Binder design review: lipoyl-binding domain-containing protein

The target is a lipoyl-binding domain-containing protein from Actinomycetota.

Target sequence: MTEALIDHGEGLVVPERMIVSPSVGTFRPVDLGEGSHVTRGQTVGMLDGPGTSTPVESPFAGRLVGMLAHPGERIREGQPIAWLRV

Starting minibinder: NPAENEILTPEQEKMIRELREMIRLAREGKASFYEIWQLLRKVQEEGGSPKAEQLAGELMRIYKEMRRQ

Every structure and every effect on binding below is computed rather than measured, and reflects how a prediction judges the interface.

Variant 1. Binder helix 3 takes tryptophan in place of Met60 and histidine in place of Arg61. Both original residues rest against target Trp83, and Met60 also meets target Met18. The pair is predicted to be strongly affinity-reducing. No reliable binding pose emerges, so there are no new contacts to read. Tryptophan may be too bulky here, but its effect cannot be separated from the histidine's. The starting design remains the current lead.

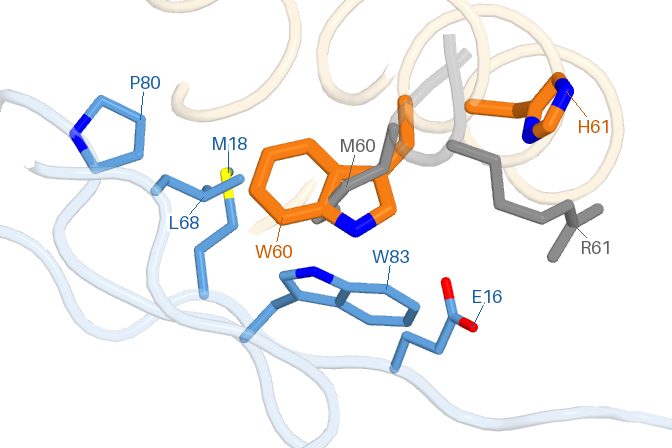
Tryptophan in place of Met60 and histidine in place of Arg61, with old side chains gray, new ones orange, and target residues, including Met18 and Trp83, blue. Each close-up shows one of several predicted models, with close polar atoms joined by dashes; some don't hold up in repeat predictions, and the text doesn't count them.

Variant 2. The binder carries serine in place of Leu40 on helix 2 and valine in place of Met60. Both old side chains pack against target Met18, with Met60 also on target Trp83. This variant is modelled as a much weaker binder than the current lead. Its placement on the target is uncertain. Shortening both residues plausibly strips hydrophobic cover from target Met18.

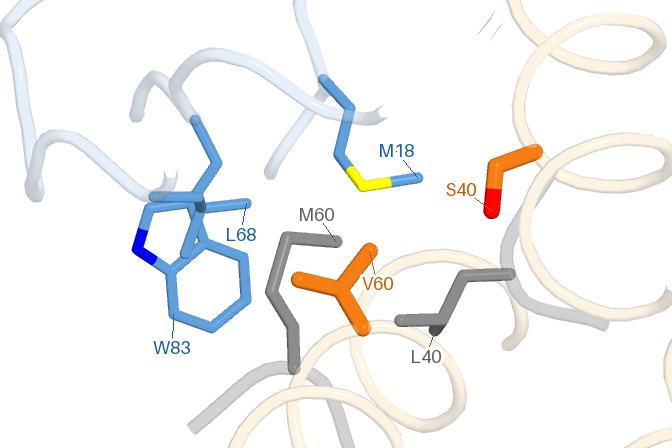
Serine in place of Leu40 and valine in place of Met60, beside target Met18, Leu68 and Trp83.

Variant 3. Binder helix 3 receives leucine in place of Pro50, which has no stable target contact, and glutamine in place of Glu53, which forms a salt bridge with target Arg17. Predicted affinity improves greatly, and this variant becomes the current lead. In a shifted pose, Gln53 lies against target Leu12, Leu50 grazes target Val13, and binder Tyr34 reaches target Arg76. A neutral amide may suit the target loop around Leu12 better than a carboxylate does, although either mutation could contribute.

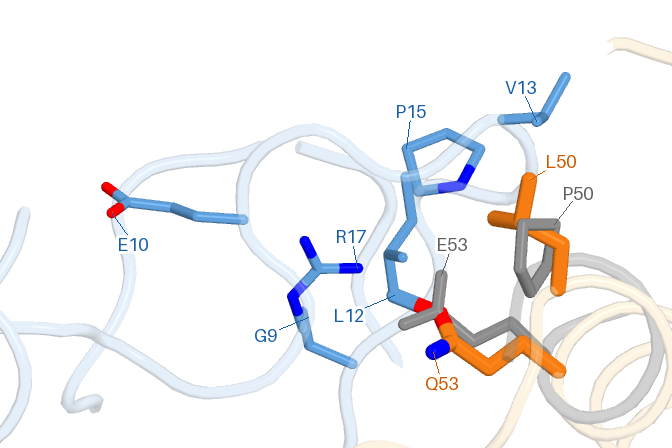
Leucine in place of Pro50 and glutamine in place of Glu53, near target Leu12, Val13 and Arg17.

Variant 4. The mutations are glutamine in place of Met60 and leucine in place of Tyr63, both on binder helix 3. Met60 covers target Met18 and Trp83, while Tyr63 covers target Leu68 and Pro80. The computed effect is sharply affinity-reducing. The binder moves, Gln60 retains only target Trp83, and Leu63 merely brushes that same ring. A more polar residue and a smaller one probably leave this hydrophobic surface poorly covered.

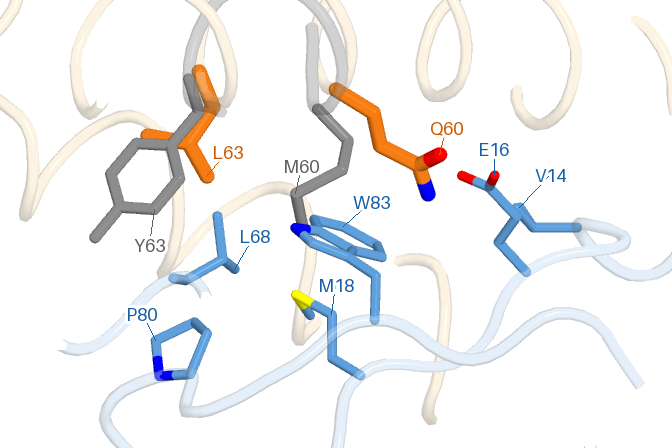
Glutamine in place of Met60 and leucine in place of Tyr63, with target Met18, Leu68, Pro80 and Trp83.

Variant 5. Binder helix 2 takes arginine in place of Tyr34, which leans on target Arg76, and methionine in place of Arg41, which lies over target Val20 and Gly78. The variant is expected to bind far more weakly than the current lead. Arg34 puts a positive charge beside target Arg76, Met41 contacts target Met18 and Val20, and binder Lys64 loses its salt bridge to target Glu34. Repulsion between the arginines is a likely contributor.

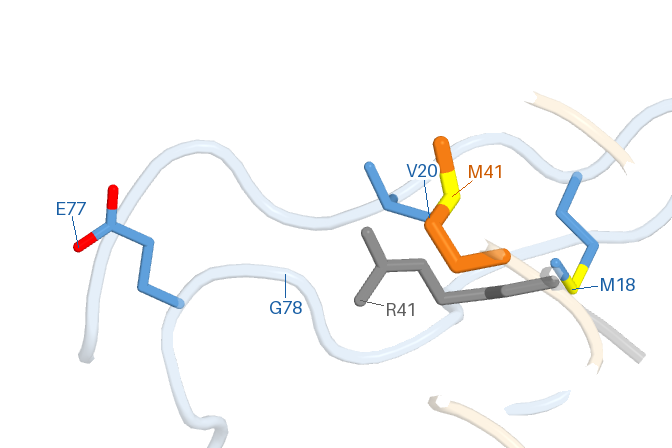
Methionine in place of Arg41, beside target Met18, Val20 and Gly78.

Variant 6. Binder helix 2 carries glutamine in place of Trp37 and phenylalanine in place of Gln44. Trp37 spans target Arg76, Gly78, Gln79 and Pro80, while Gln44 touches target Met18 and hydrogen-bonds to its backbone. Modelled affinity declines steeply from the current lead. The prediction settles on no dependable pose. Phenylalanine's side chain cannot hydrogen-bond as glutamine's does, which may account for part of the loss.

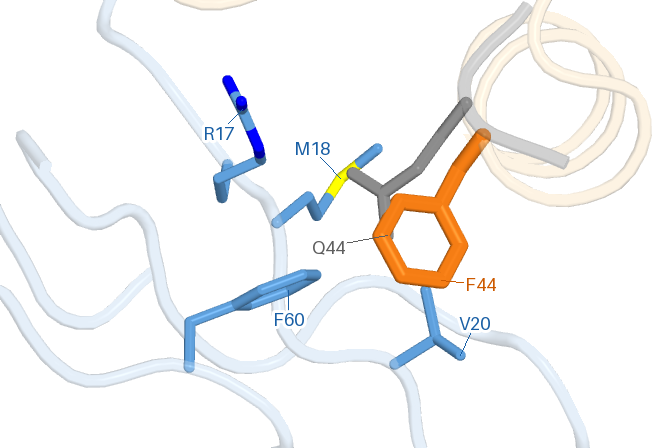
Phenylalanine in place of Gln44, near target Arg17, Met18, Val20 and Phe60.

Variant 7. Binder helix 3 receives isoleucine in place of Arg61 and methionine in place of Lys64. The old residues form salt bridges with target Glu16 and Glu34, respectively. Both touch target Trp83, and Lys64 also lies along target Val65 and Leu68. The pair is predicted to be affinity-enhancing and is carried into the current lead. Met64 keeps the lysine's three packing partners, while Ile61 makes no consistent contact. Since both salt bridges disappear, nonpolar packing seems to matter more here than charge pairing.

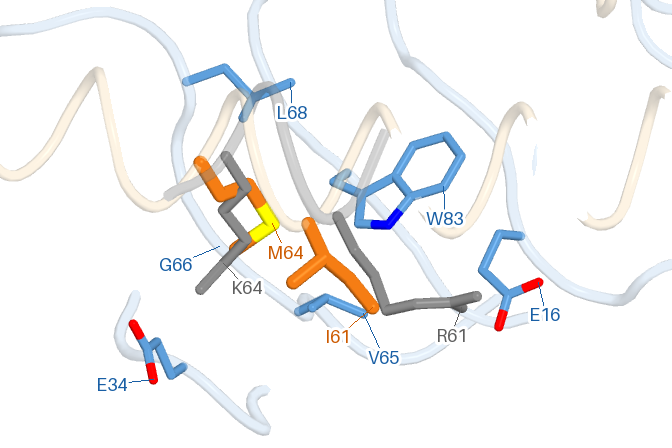
Isoleucine in place of Arg61 and methionine in place of Lys64, with target Glu16, Glu34, Val65, Leu68 and Trp83.

Variant 8. The binder has valine in place of Leu40 and phenylalanine in place of Gln44. Both originals contact target Met18, and Gln44 also bonds to its backbone and touches target Leu12. Against the current lead, this is computed to be much the weaker binder. Val40 still meets target Met18, and Phe44 nestles among target Leu12, Val14, Glu16 and Trp83, but the hydrogen bond is gone. The new packing apparently cannot offset that loss, the shorter residue at position 40, or both.

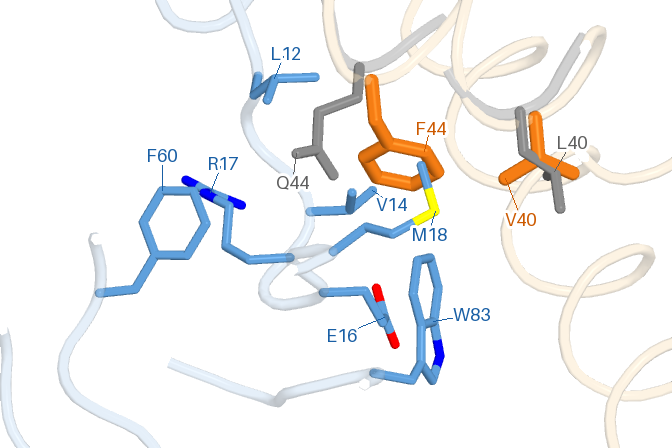
Valine in place of Leu40 and phenylalanine in place of Gln44, near target Leu12, Val14, Met18 and Trp83.

Variant 9. The binder takes lysine in place of Arg27, a helix 1 residue without lasting target contact, and glutamate in place of Gln53. In the current lead, Gln53 hydrogen-bonds to the backbone of target Gly11, Val13 and Val14 and packs against target Leu12 and Val14. Predicted affinity falls far below that of the current lead. The pose changes and Glu53 disengages. Glutamate cannot donate hydrogen bonds to backbone carbonyls, a likelier cause than the conservative mutation on helix 1.

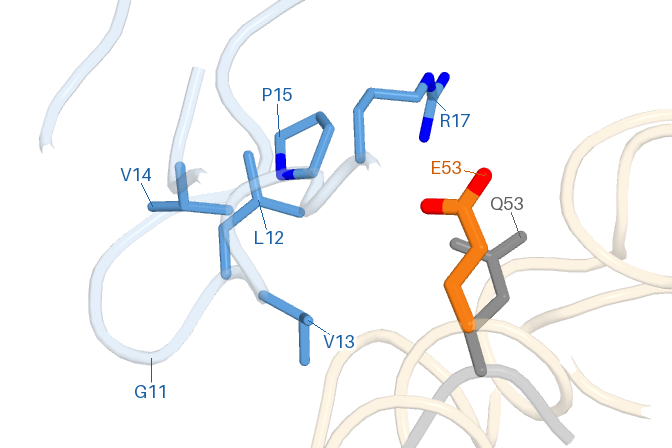
Glutamate in place of Gln53, beside target Gly11, Leu12, Val13 and Val14.

Variant 10. The binder carries glutamate in place of Trp37, which covers target Arg76 and Gly78 through Pro80, and arginine in place of Gly57, a helix 3 residue with no regular contact. The modelled effect is affinity-enhancing, and both mutations join the current lead. Glu37 forms a salt bridge with target Arg76 and still touches target Pro80. Arg57 reaches target Val14 and pairs with target Glu16, though it also nears positively charged target Arg85. Either new salt bridge, or both, may explain the gain.

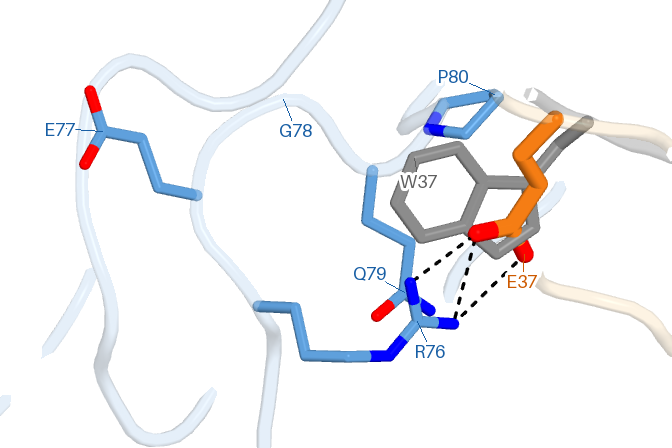
Glutamate in place of Trp37, beside the target loop from Arg76 to Pro80.

Variant 11. The binder has asparagine in place of Gln44 and arginine in place of Met64. Gln44 contacts target Leu12, Arg17 and Met18, bonding to the last one's backbone, and Met64 sits on target Val65, Leu68 and Trp83. The variant is predicted to bind much more weakly than the current lead. Asn44 keeps the backbone bond and Arg64 pairs with target Glu34, but the pose shifts and binder Arg41 leaves target Val20 and Gly78. The added polar contacts may come at the cost of better packing.

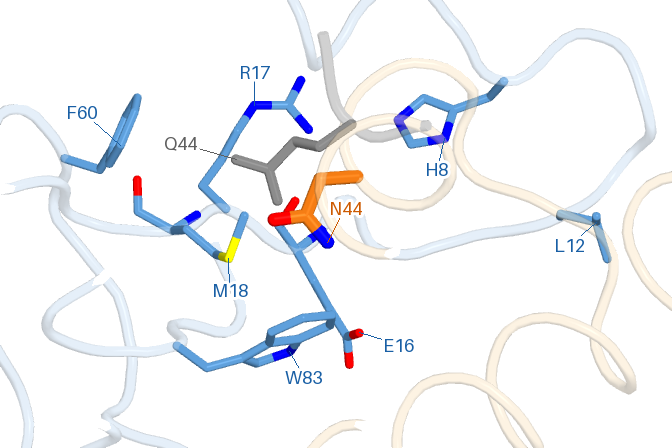
Asparagine in place of Gln44, near target Leu12, Arg17, Met18 and Trp83.

Variant 12. The binder receives glutamate in place of Leu40, which touches target Met18, and valine in place of Met60, which spans target Met18, Leu68 and Trp83. Computed affinity drops heavily from the current lead. Glu40 stays against target Met18, while Val60 reaches only target Trp83. A charge on a nonpolar surface and a short, branched neighbor probably both fit poorly.

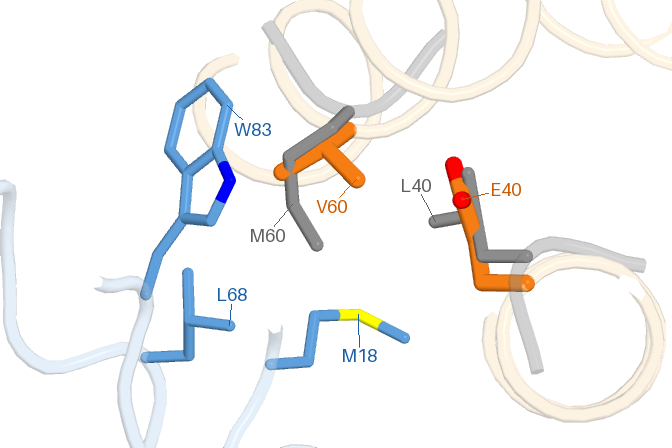
Glutamate in place of Leu40 and valine in place of Met60, with target Met18, Leu68 and Trp83.

Variant 13. Binder helix 3 takes threonine in place of Ile61, which now touches target Trp83, and tryptophan in place of Tyr63, which rests on target Leu68 and Pro80. The pair is predicted to be severely affinity-reducing. With no trustworthy pose, contacts cannot explain the result. The larger ring might crowd the site, or threonine might weaken the helix.

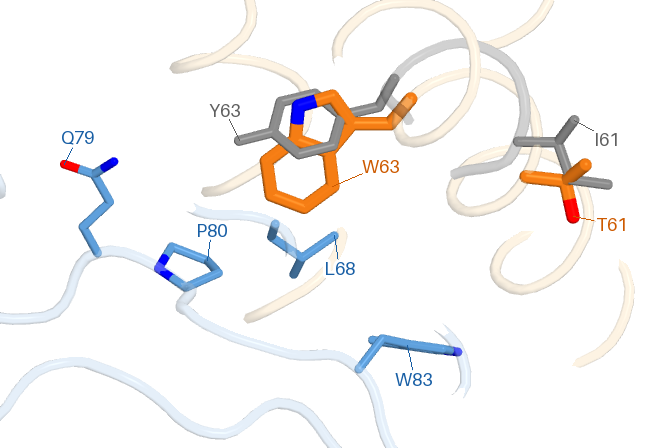
Threonine in place of Ile61 and tryptophan in place of Tyr63, near target Leu68, Pro80 and Trp83.

Variant 14. The binder carries serine in place of Arg41, which contacts target Val20 and Gly78, and isoleucine in place of Met64, which contacts target Val65, Leu68 and Trp83. It is modelled as a far weaker binder than the current lead. Ser41 only skims the surface, Ile64 misses target Val65, and binder Tyr63 loses target Leu68. Both replacements are shorter, suggesting that reach matters at one or both positions.

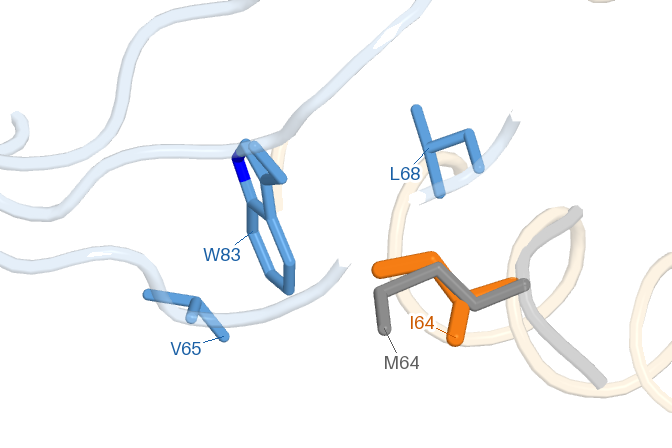
Isoleucine in place of Met64, beside target Val65, Leu68 and Trp83.

Variant 15. The binder has serine in place of Gly47, a loop residue lightly touching target Leu12, and lysine in place of Gln53, which bonds to the backbone of target Gly11, Val13 and Val14. Expected affinity shows a large decline from the current lead. Neither new residue holds a contact, and binder Gln44 loses target Leu12. Lysine presumably cannot reproduce the amide's hydrogen-bond pattern, and losing glycine may also strain the binder's loop.

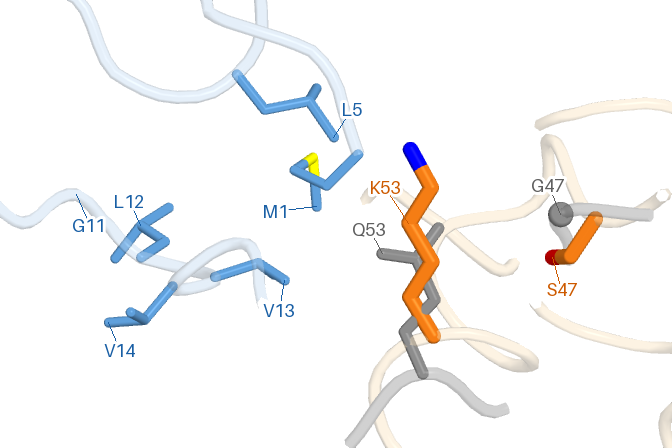
Serine in place of Gly47 and lysine in place of Gln53, near target Gly11 through Val14.

Variant 16. The binder takes glutamine in place of Glu45 on helix 2 and glycine in place of Arg67 on helix 3. Glu45 touches target His8, while Arg67 makes backbone hydrogen bonds with target Leu68 and His70 and a salt bridge with target Glu73. The computed effect is strongly affinity-reducing. The complex has no well-defined pose. Removing the arginine side chain plausibly frees the end of helix 3, though that mutation is not tested alone.

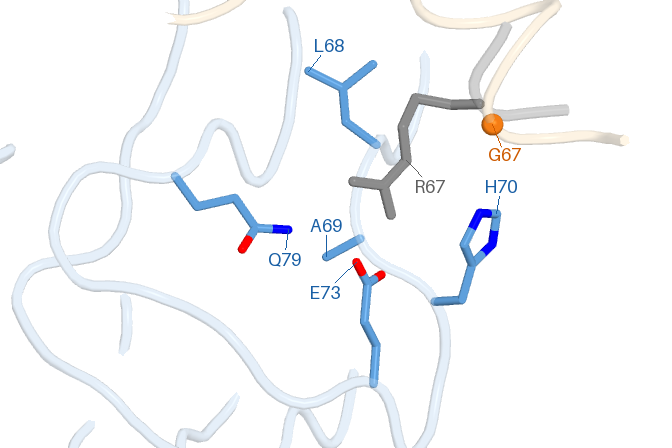
Glycine in place of Arg67, with target Leu68, His70 and Glu73.

Variant 17. The binder receives tyrosine in place of Leu40, which lies against target Met18, and leucine in place of Gln53, which grips the target loop from Gly11 to Val14. It is predicted to be a much weaker binder than the current lead. Tyr40 keeps target Met18 and hydrogen-bonds to target Trp83 and the backbone of target Glu16. However, Leu53 finds no stable partner, and binder Arg41 loses target Val20 and Gly78. Losing the loop's hydrogen bonds probably outweighs anything tyrosine adds.

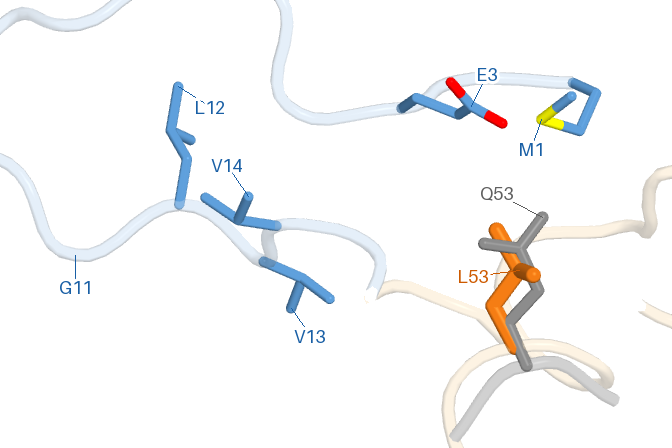
Leucine in place of Gln53, beside target Gly11, Leu12, Val13 and Val14.

The best design overall is variant 10, which has a confidently modelled interface and is predicted to bind far better than the starting design. Its accumulated mutations give the binder Glu37, Leu50, Gln53, Arg57, Ile61 and Met64.

Final sequence: NPAENEILTPEQEKMIRELREMIRLAREGKASFYEIEQLLRKVQEEGGSLKAQQLARELMIIYMEMRRQ

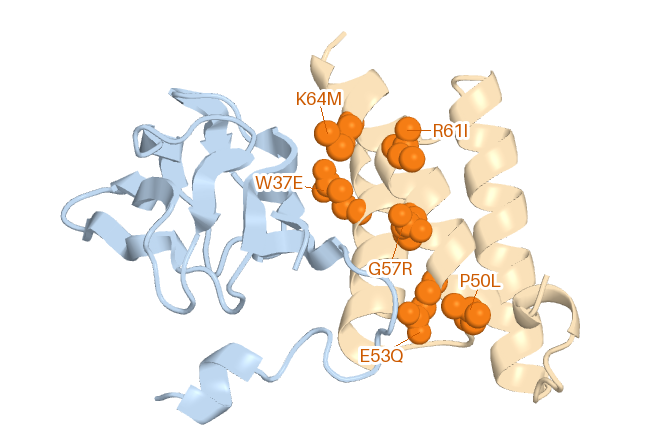
The final complex, with the target pale blue, the binder pale orange, and side chains that differ from the start as orange spheres.

The predictions favor a binder whose helices 2 and 3 cover the hydrophobic surface of target Met18, Val65, Leu68, Pro80 and Trp83. Binder Leu40, Met60, Tyr63 and Met64 supply that cover, with long, flexible, nonpolar side chains preferred at 60 and 64. The long side chain of binder Arg41 extends it to target Val20 and Gly78.

Around this core, the predictions favor hydrogen bonds to the target's backbone: from binder Gln44 to target Met18, from binder Gln53 to the target loop around Val13, and from binder Arg67 to target Leu68. They also favor complementary charges, with binder Glu37, Arg57 and Arg67 facing target Arg76, Glu16 and Glu73, respectively.

Every variant pairs two mutations, so preferences at single positions remain inferences. On that footing, the predictions argue against shortening binder residues 40, 41, 60, 64 or 67, enlarging 60 or 63 to tryptophan, placing a positive charge beside target Arg76, or replacing the binder's glutamines at 44 and 53, even when the substitute makes new contacts.